# Fitting an antibody Fv to a helical DUF6877 protein

A single tryptophan was the only aromatic residue in this largely helical site, on a DUF6877 domain-containing protein from Companilactobacillus. The structures and binding outcomes here were all computed, and none was tested by experiment.

Target: MNLNNDPIERLLEISDRLPITVLADIKSRMGDWMLSGGKKDDSYMWQQVKFAENWLIFNGGNSNEED

Starting Fv: VH: QVQLPESGPRLVKPSETLSLTCSVSGESIISIKSIWTWIRQHPGKGLEWIGNILFVIFANYSPSLKTRLTISIDTSKNQFYLRLNSATAADTAVYYCARIRFERRGKVLINLGLDVWGQGTTVTVSS VL: DIVMTQSPLSLPVTPGEPASISCRSSQSLLLSDGKNYLDWYLQKPGQSPQLLIYLASNRFSGVPDRFSGSGSGTYFTLKISRVEAEDVGVYYCMQILFPPLTFGQGTKVEIK

Predicted structure:
């Protein structure tokens, strides 16, 4: 069981399968959140992880062998 | 004007750690529009991407170097770093820091590529 | 990993004549946003690389209009309409779509 309660750690696990431009967009949103006082484990951070995971589901099946 | 001078030891002994610093001037290293990057060039060879650091939080590493490689950032010094453990002669190269730049044009994020490069620093790994 | 293959690897040129360099990628560089994530760089002798073309066809600021990029998907071309002596050096294509970011082998352009 991969129980991961850190959104940033989860993003790192899949980051090699994402386009640099998608990573840049996520970085911008996560960075703005934390620089404005948000916490690294807030639901907004998990929403960015979900965006990344959804991107892989709909666009990224060809980049890596791992799911 | 943004500048990215590299610094660090020019000679590294085999099995030791290769450590380099990129000092960023003219831009905050926490800028959301930039991804900070290390690239190297072996003698007489082409360019090889080593890795990125996207924020203080996560990095992408070249798979061939990943087990020996750390890229990190110090926001108070406006610097980012390359650490390559267990150096071998195969790590002899010119090392560049560079940035991947993004510009927002309306709703569109434009990737401008590696628009600023440092001058490069030569590292020799030799016994 | 996306493999980038340049042709030719060596390109002797006469000033005033056109030059063309091709770059092929092992995977499509066209993303769902309609853009091709392919850059061109020039490394002049003794210098750091410099950006010429981003997103396959856009000239970077300050790049002369004799340079043009074209192509889509897996095949891209850099053209120099009239080569000048200052254009000598090694030209690299690079995919900036997925890590690991990868360069072509380089094309050495020199005056013959």
């Amino acid at each position: 069981m991969n129980l991961n309660n850190d959104p940033i750690e989860r993003l790192l696990e899949i980051s090699d399968r994402l386009p640099i431009t998608v990573l840049a967009d996520i970085k911008s949103r996560m960075g703005d959140w934390m620089l404005s006082g948000g916490k690294k484990d807030d639901s907004y951070m998990w929403q960015q992880v979900k965006f990344a995971e959804n991107w892989l589901i709909f666009n990224g099946g060809n980049s890596n062998e791992e799911d | 004007q943004v500048q990215l001078p590299e610094s660090g030891p020019r000679l590294v002994k085999p099995s030791e750690t290769l450590s380099l610093t990129c000092s960023v001037s003219g831009e905050s290293i926490i800028s959301i529009k930039s991804i900070w990057t290390w690239i190297r060039q072996h003698p007489g060879k082409g360019l090889e991407w080593i890795g990125n650091i996207l924020f203080v939080i996560f990095a992408n590493y070249s798979p061939s170097l990943k087990t020996r490689l750390t890229i990190s950032i110090d926001t108070s010094k406006n610097q980012f770093y390359l650490r390559l453990n267990s150096a071998t002669a195969a790590d002899t190269a010119v090392y560049y820091c560079a940035r991947i730049r993004f510009e927002r044009r309306g709703k569109v994020l434009i990737n401008l590529g590696l628009d600023v490069w440092g001058q490069g620093t030569t590292v020799t790994v030799s016994s | 990993d996306i493999v980038m293959t340049q042709s030719p690897l060596s390109l002797p040129v006469t000033p005033g004549e056109p030059a063309s360099i091709s770059c092929r990628s092992s995977q499509s560089l066209l993303l769902s946003d309609g853009k091709n994530y392919l850059d061109w760089y020039l490394q002049k002798p003794g210098q750091s690389p410099q950006l010429l073309i981003y997103l396959a066809s856009n000239r970077f600021s300050g790049v002369p209009d004799r340079f043009s990029g074209s192509g889509s998907g897996t095949y891209f071309t850099l053209k120099i309409s009239r080569v000048e002596a200052e254009d000598v050096g090694v030209y690299y294509c690079m995919q900036i779509l997925f890590p690991p970011l990868t360069f072509g082998q380089g094309t050495k352009v020199e005056i013959k």

Numbering runs sequentially along each chain. Binder residues carry VH or VL, and unprefixed residues are the target's. At the start, VL gathered around P19, I20 and W55, while VH lay along the helix bearing A24, K27 and S28.

## Variant 1

VH I32->V with VH L109->V gave what was predicted to be a better binder than the starting design. In CDR-H1, VH V32 kept the contact with S28 and added G31. In CDR-H3, VH V109 settled against D25, which the leucine had only grazed. Nearby, VH R104 gained a salt bridge to D25 and a hydrogen bond to S28, despite approaching R29. The shorter side chains may have let both loops sit closer, and both were kept.

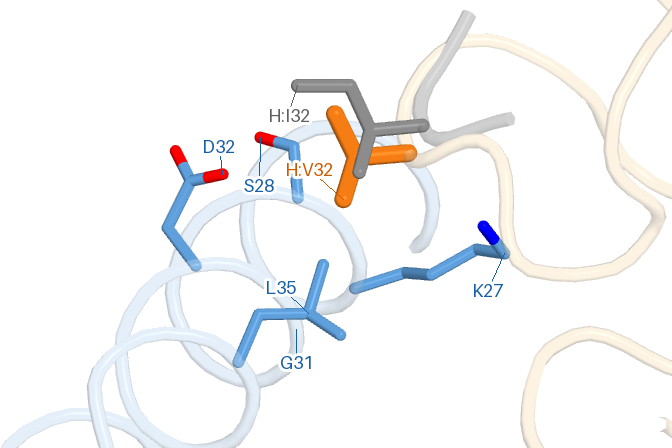
VH I32->V near K27, S28, G31, D32 and L35, with the old side chain gray, the new one orange and target residues blue. In every panel, a dashed line is a polar contact in that particular model; a bond that most other predictions lack is treated as absent in the text.

## Variant 2

Under VH I57->Q and VH R104->K, predicted affinity held steady. VH Q57, in CDR-H2, gave up the isoleucine's contact with I8. The lysine lost the hydrogen bonds to S28 and the D25 backbone but preserved the salt bridge, suggesting that charge mattered most there. Neither change was kept.

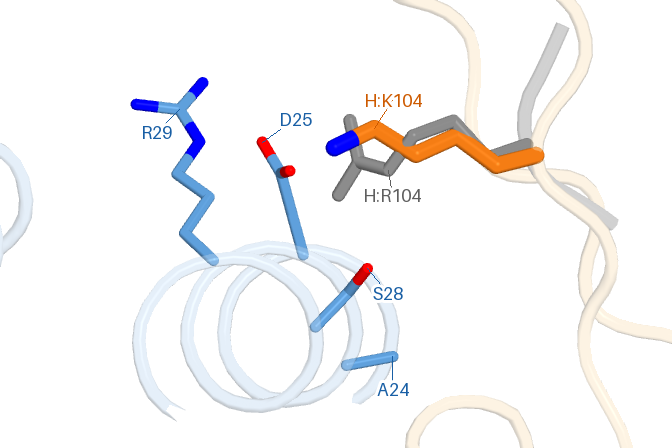
VH R104->K with A24, D25, S28 and R29.

## Variant 3

VL L31->D with VL S32->T, both in CDR-L1, was a large predicted loss for binding. The leucine had rested against P19 and W55, and the serine had hydrogen-bonded to N59. The variant could not be placed reliably on the target, so its contacts were unknown. A carboxylate beside two nonpolar rings was a plausible cause, and the pair was dropped.

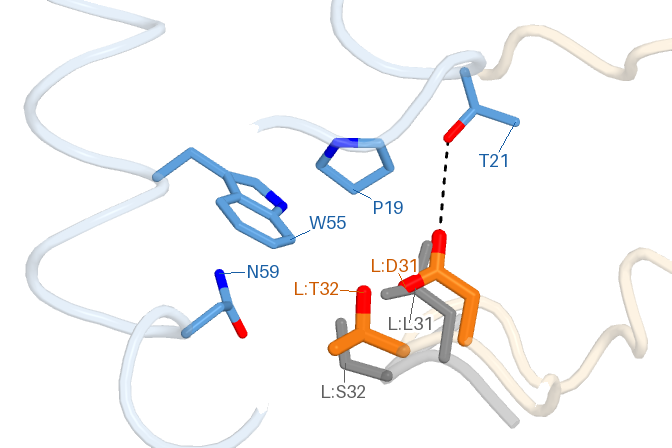
VL L31->D and VL S32->T with P19, T21, W55 and N59.

## Variant 4

With VH F55->S and VL Y37->R, binding was expected to fall below the best design so far. The CDR-H2 phenylalanine had covered G31, where the absence of a side chain leaves room for a ring, and serine made no lasting contact. In CDR-L1, arginine only brushed T21, against which the tyrosine had rested. Either loss could have been responsible, and both changes were discarded.

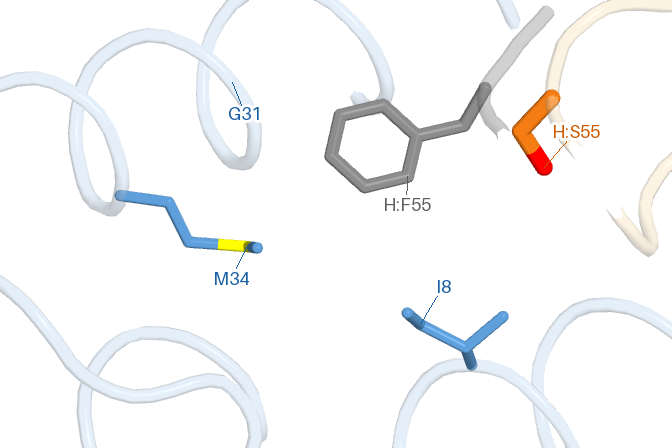
VH F55->S with I8, G31 and M34.

## Variant 5

VH V32->Y with VL L31->I was predicted to make a poorer binder. The tyrosine extended the valine's contacts to K27 and L35, but VL I31 left P19 and W55 and merely skimmed T21. The ring may have been too bulky, or the branched isoleucine poorly shaped. Neither stayed.

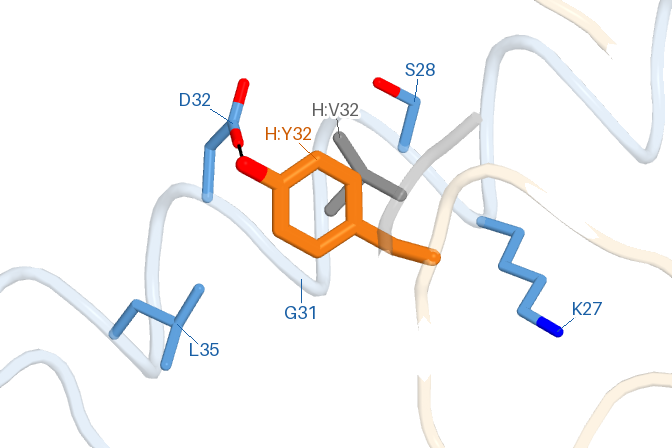
VH V32->Y with K27, S28, G31, D32 and L35.

## Variant 6

Under VH V32->T and VL P99->T, predicted affinity rose. Threonine is close to valine in shape but carries a hydroxyl: VH T32 retained S28 and G31, hydrogen-bonded to D32 and made a backbone hydrogen bond with K27. In CDR-L3, VL T99 met I20 as the proline had. The new polar contacts were the likelier explanation, though untested alone. Both changes were carried forward.

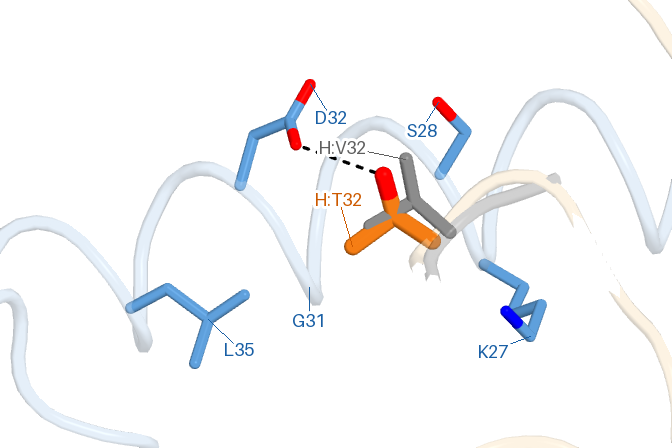
VH V32->T with K27, S28, G31, D32 and L35.

## Variant 7

VH F55->Y with VL S32->T was predicted to be neutral for binding. Both rings made only marginal contact at VH 55, and VL T32 lost the hydrogen bond to N59. Neither was kept, but tolerance of this threonine pointed further toward the aspartate in variant 3.

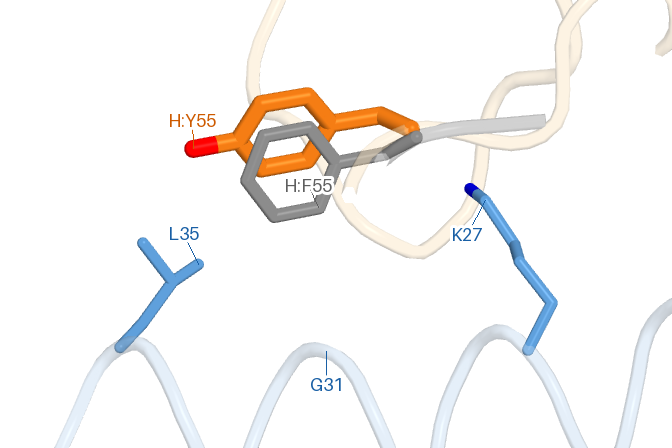
VH F55->Y with K27, G31 and L35.

## Variant 8

With VL L31->Y and VL T99->A, binding was expected to stay level. The tyrosine held P19 and W55, reached T21 and hydrogen-bonded to W55. The alanine, however, nearly lost I20, and VH R104 lost its hydrogen bonds to S28 and the D25 backbone. Gains and losses may have cancelled, and the pair was set aside.

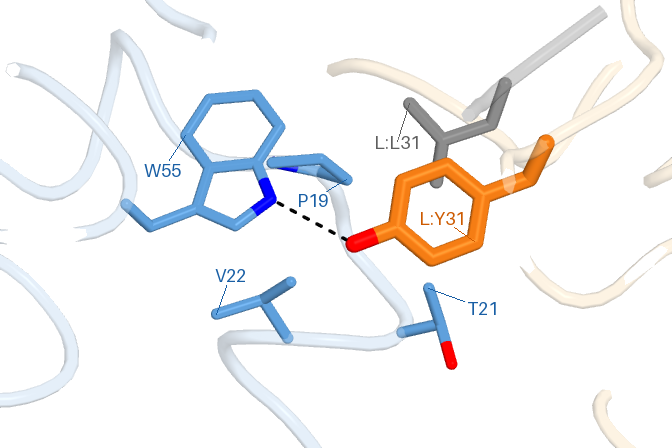
VL L31->Y with P19, T21, V22 and W55.

## Variant 9

VH R104->E with VL L97->I was modelled as a weaker binder than the best design so far. Glutamate kept none of the arginine's interactions with D25, S28 and R29, and neighbouring VH contacts loosened. VL I97, in CDR-L3, retained the backbone hydrogen bond to I20 but lost P19. Since lysine had been tolerated at VH 104, repulsion from D25 was a reasonable inference. Both were dropped.

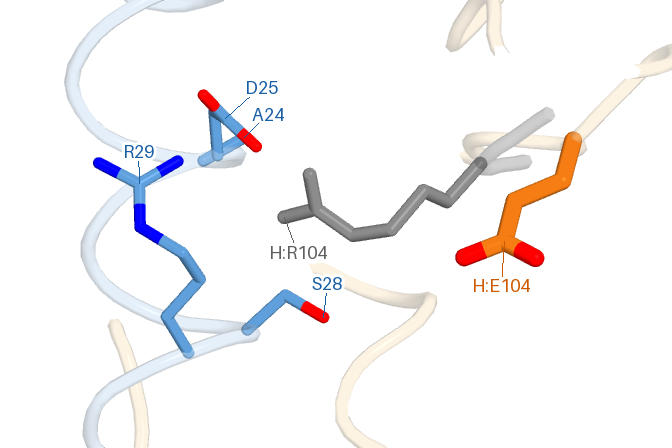
VH R104->E with A24, D25, S28 and R29.

## Variant 10

Under VH F102->Y and VL I96->T, predicted affinity went down. The CDR-H3 ring stayed on A24 but traded S28 for T21 and D25, while VH I35 lost K27. VL 96 was peripheral to I20 with either residue. The contacts offered no clear cause, and neither change was kept.

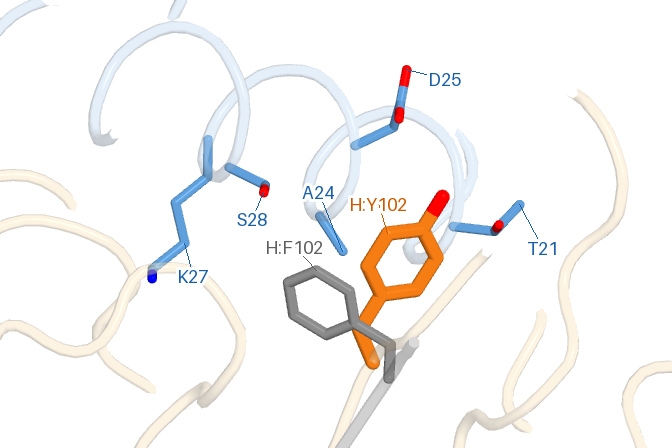
VH F102->Y with T21, A24, D25, K27 and S28.

## Variant 11

VL L31->F with VL F98->R was a modelled loss for binding. VL F31 added T21 and V22 to the leucine's contacts, while VL R98, in CDR-L3, kept P19 but lost L18. A positive charge may have suited this nonpolar loop beside R17 poorly, although the phenylalanine could also have been responsible. Both were discarded.

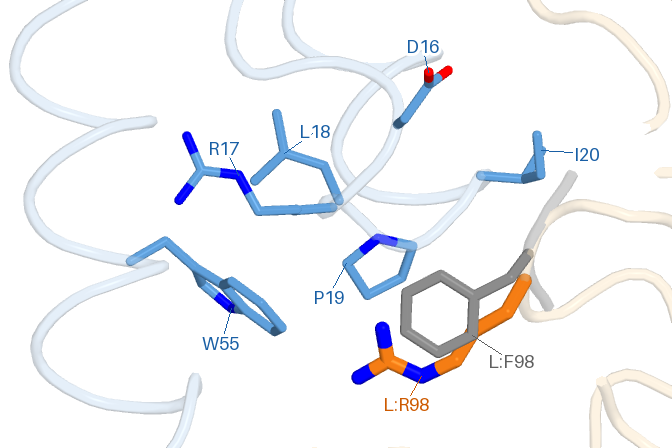
VL F98->R with D16, R17, L18, P19, I20 and W55.

## Variant 12

With VH V108->G and VL F98->Y, binding was expected to increase. The tyrosine preserved the contacts with L18 and P19 and also lay against R17, perhaps helped by its more polar edge. The CDR-H3 valine had made no consistent contact and glycine only grazed D25, so any benefit there may have come through loop conformation. Both were carried forward.

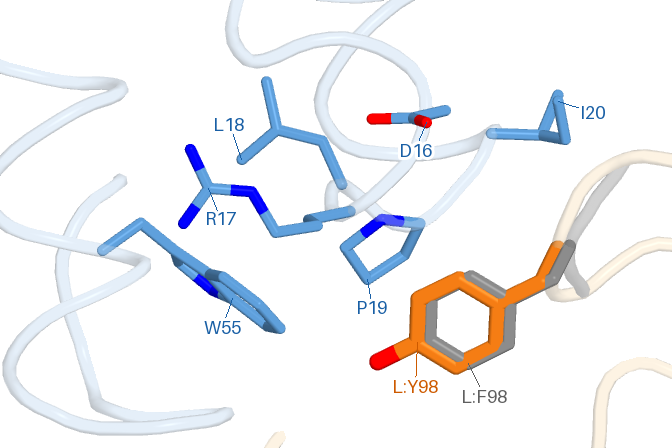
VL F98->Y with D16, R17, L18, P19, I20 and W55.

## Variant 13

VL L31->T with VL L101->I was predicted to be on par with the best design so far. Threonine let go of P19 and W55, while VL I101 kept I20. New contacts from VL I96 to I20 and VL L97 to P19 may have compensated, so the tryptophan contact appeared dispensable in this setting. Neither change stayed.

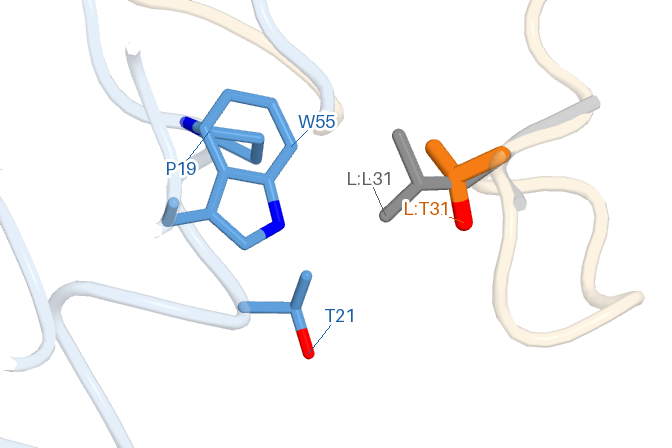
VL L31->T with P19, T21 and W55.

## Variant 14

Under VL S32->N and VL Y98->V, computed affinity was about unchanged. Asparagine hydrogen-bonded to N59, which the serine no longer reliably reached. Valine surrendered the ring's coverage of R17 and L18 and only skirted P19 and I20. The two may have offset each other, and neither was adopted.

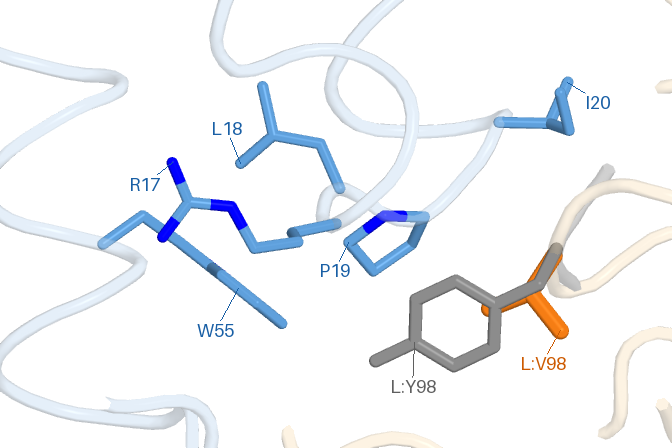
VL Y98->V with R17, L18, P19, I20 and W55.

## Variant 15

VH T32->S with VL Y37->R was a predicted setback for binding. Lacking the methyl group, serine kept S28 but lost G31 and D32, including the hydrogen bond. Arginine again failed to replace the tyrosine against T21, this time forfeiting a hydrogen bond too. Either could explain the decline, and both were dropped.

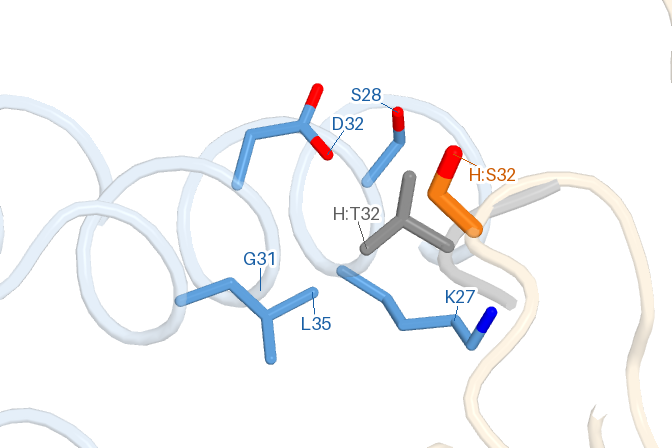
VH T32->S with K27, S28, G31, D32 and L35.

## Variant 16

With VH K33->L and VH N60->Q, binding was expected to improve. In CDR-H1, leucine brushed K27 and S28 where lysine had found no stable partner. In CDR-H2, glutamine added D16 to the asparagine's faint contacts with S15 and L23, and VH F55 settled onto G31. These small shifts explained little, though removing a positive charge near K27 may have helped. Both changes were kept.

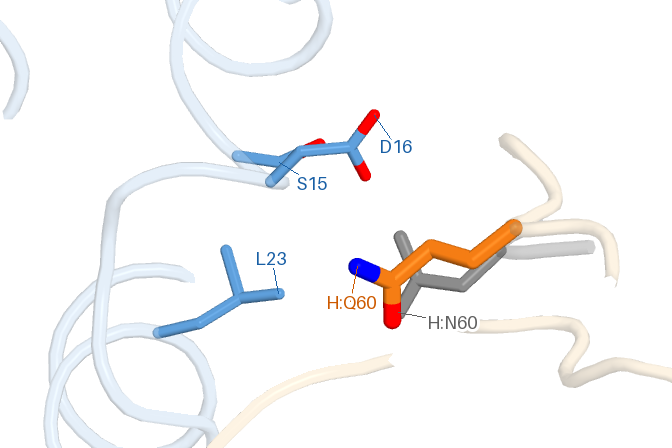
VH N60->Q with S15, D16 and L23.

## Variant 17

VH F55->L with VL L31->F was predicted to be a poorer binder than the best design so far. Leucine moved to K27, abandoning the ring's contacts with G31 and L35. VL F31 again spread across P19, T21, V22 and W55 in a variant that declined, so wider contact was no guarantee of improvement. Neither was retained.

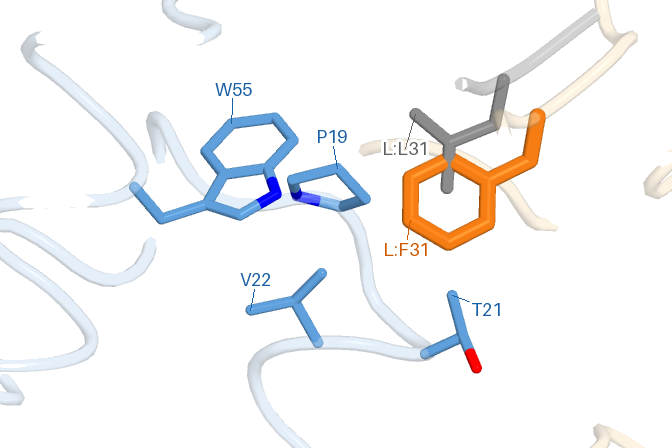
VL L31->F with P19, T21, V22 and W55.

## Variant 18

Under VL Q27->L and VL Y98->V, predicted affinity remained level. In CDR-L1, leucine lost the glutamine's contact with N64, and valine again made only glancing contacts around P19. With no evident compensation, neither the N64 contact nor the ring seemed essential. Neither change was kept.

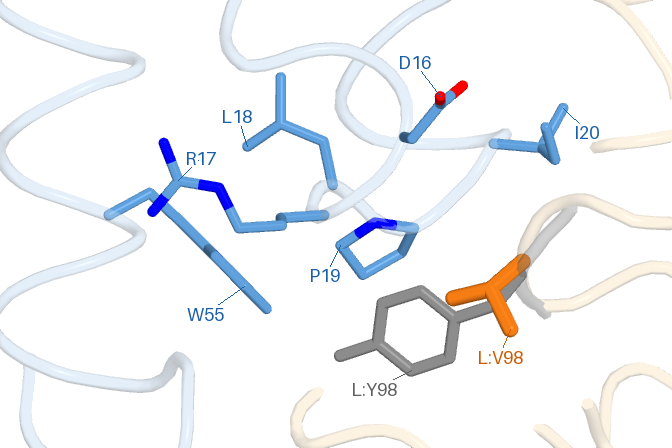
VL Y98->V with D16, R17, L18, P19, I20 and W55.

## The best design

Variant 16 was the best overall, with a confidently modelled interface and far better predicted binding than the start. It carried VH I32->T, VH K33->L, VH N60->Q, VH V108->G, VH L109->V, VL F98->Y and VL P99->T.

Final Fv: VH: QVQLPESGPRLVKPSETLSLTCSVSGESIISTLSIWTWIRQHPGKGLEWIGNILFVIFAQYSPSLKTRLTISIDTSKNQFYLRLNSATAADTAVYYCARIRFERRGKGVINLGLDVWGQGTTVTVSS VL: DIVMTQSPLSLPVTPGEPASISCRSSQSLLLSDGKNYLDWYLQKPGQSPQLLIYLASNRFSGVPDRFSGSGSGTYFTLKISRVEAEDVGVYYCMQILYTPLTFGQGTKVEIK

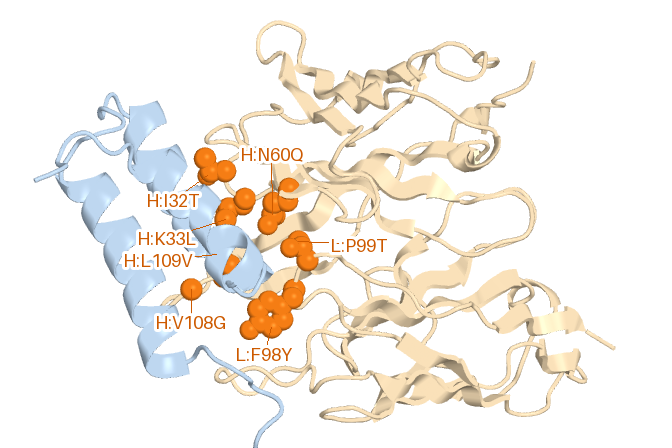
The final complex, with the target pale blue, the binder pale orange and side chains that differ from the start as orange spheres.

## What this target wants

Because changes came in pairs, these preferences are inferences. Along the helix from D25 to L35, the predictions favored a positive residue at VH 104 facing D25, a compact, branched threonine at VH 32 bonding to D32, and an aromatic ring at VH 55 over G31 and L35. VH F102 covered T21 and A24, while VH L54, VH V56 and VH F58 supplied hydrophobic contacts, largely to I8, L11, L12, L23 and M30.

Around P19 and I20, the predictions favored uncharged side chains: leucine at VL 31, tyrosine at VL 37 against T21, and VL L97 with its backbone bond to I20. Tyrosine at VL 98 accompanied a gain, though valine was tolerated.

They argued most strongly against aspartate at VL 31, and also against glutamate at VH 104, arginine at VL 37 or VL 98, serine or tyrosine at VH 32, loss of the VH 55 ring, and phenylalanine or isoleucine at VL 31.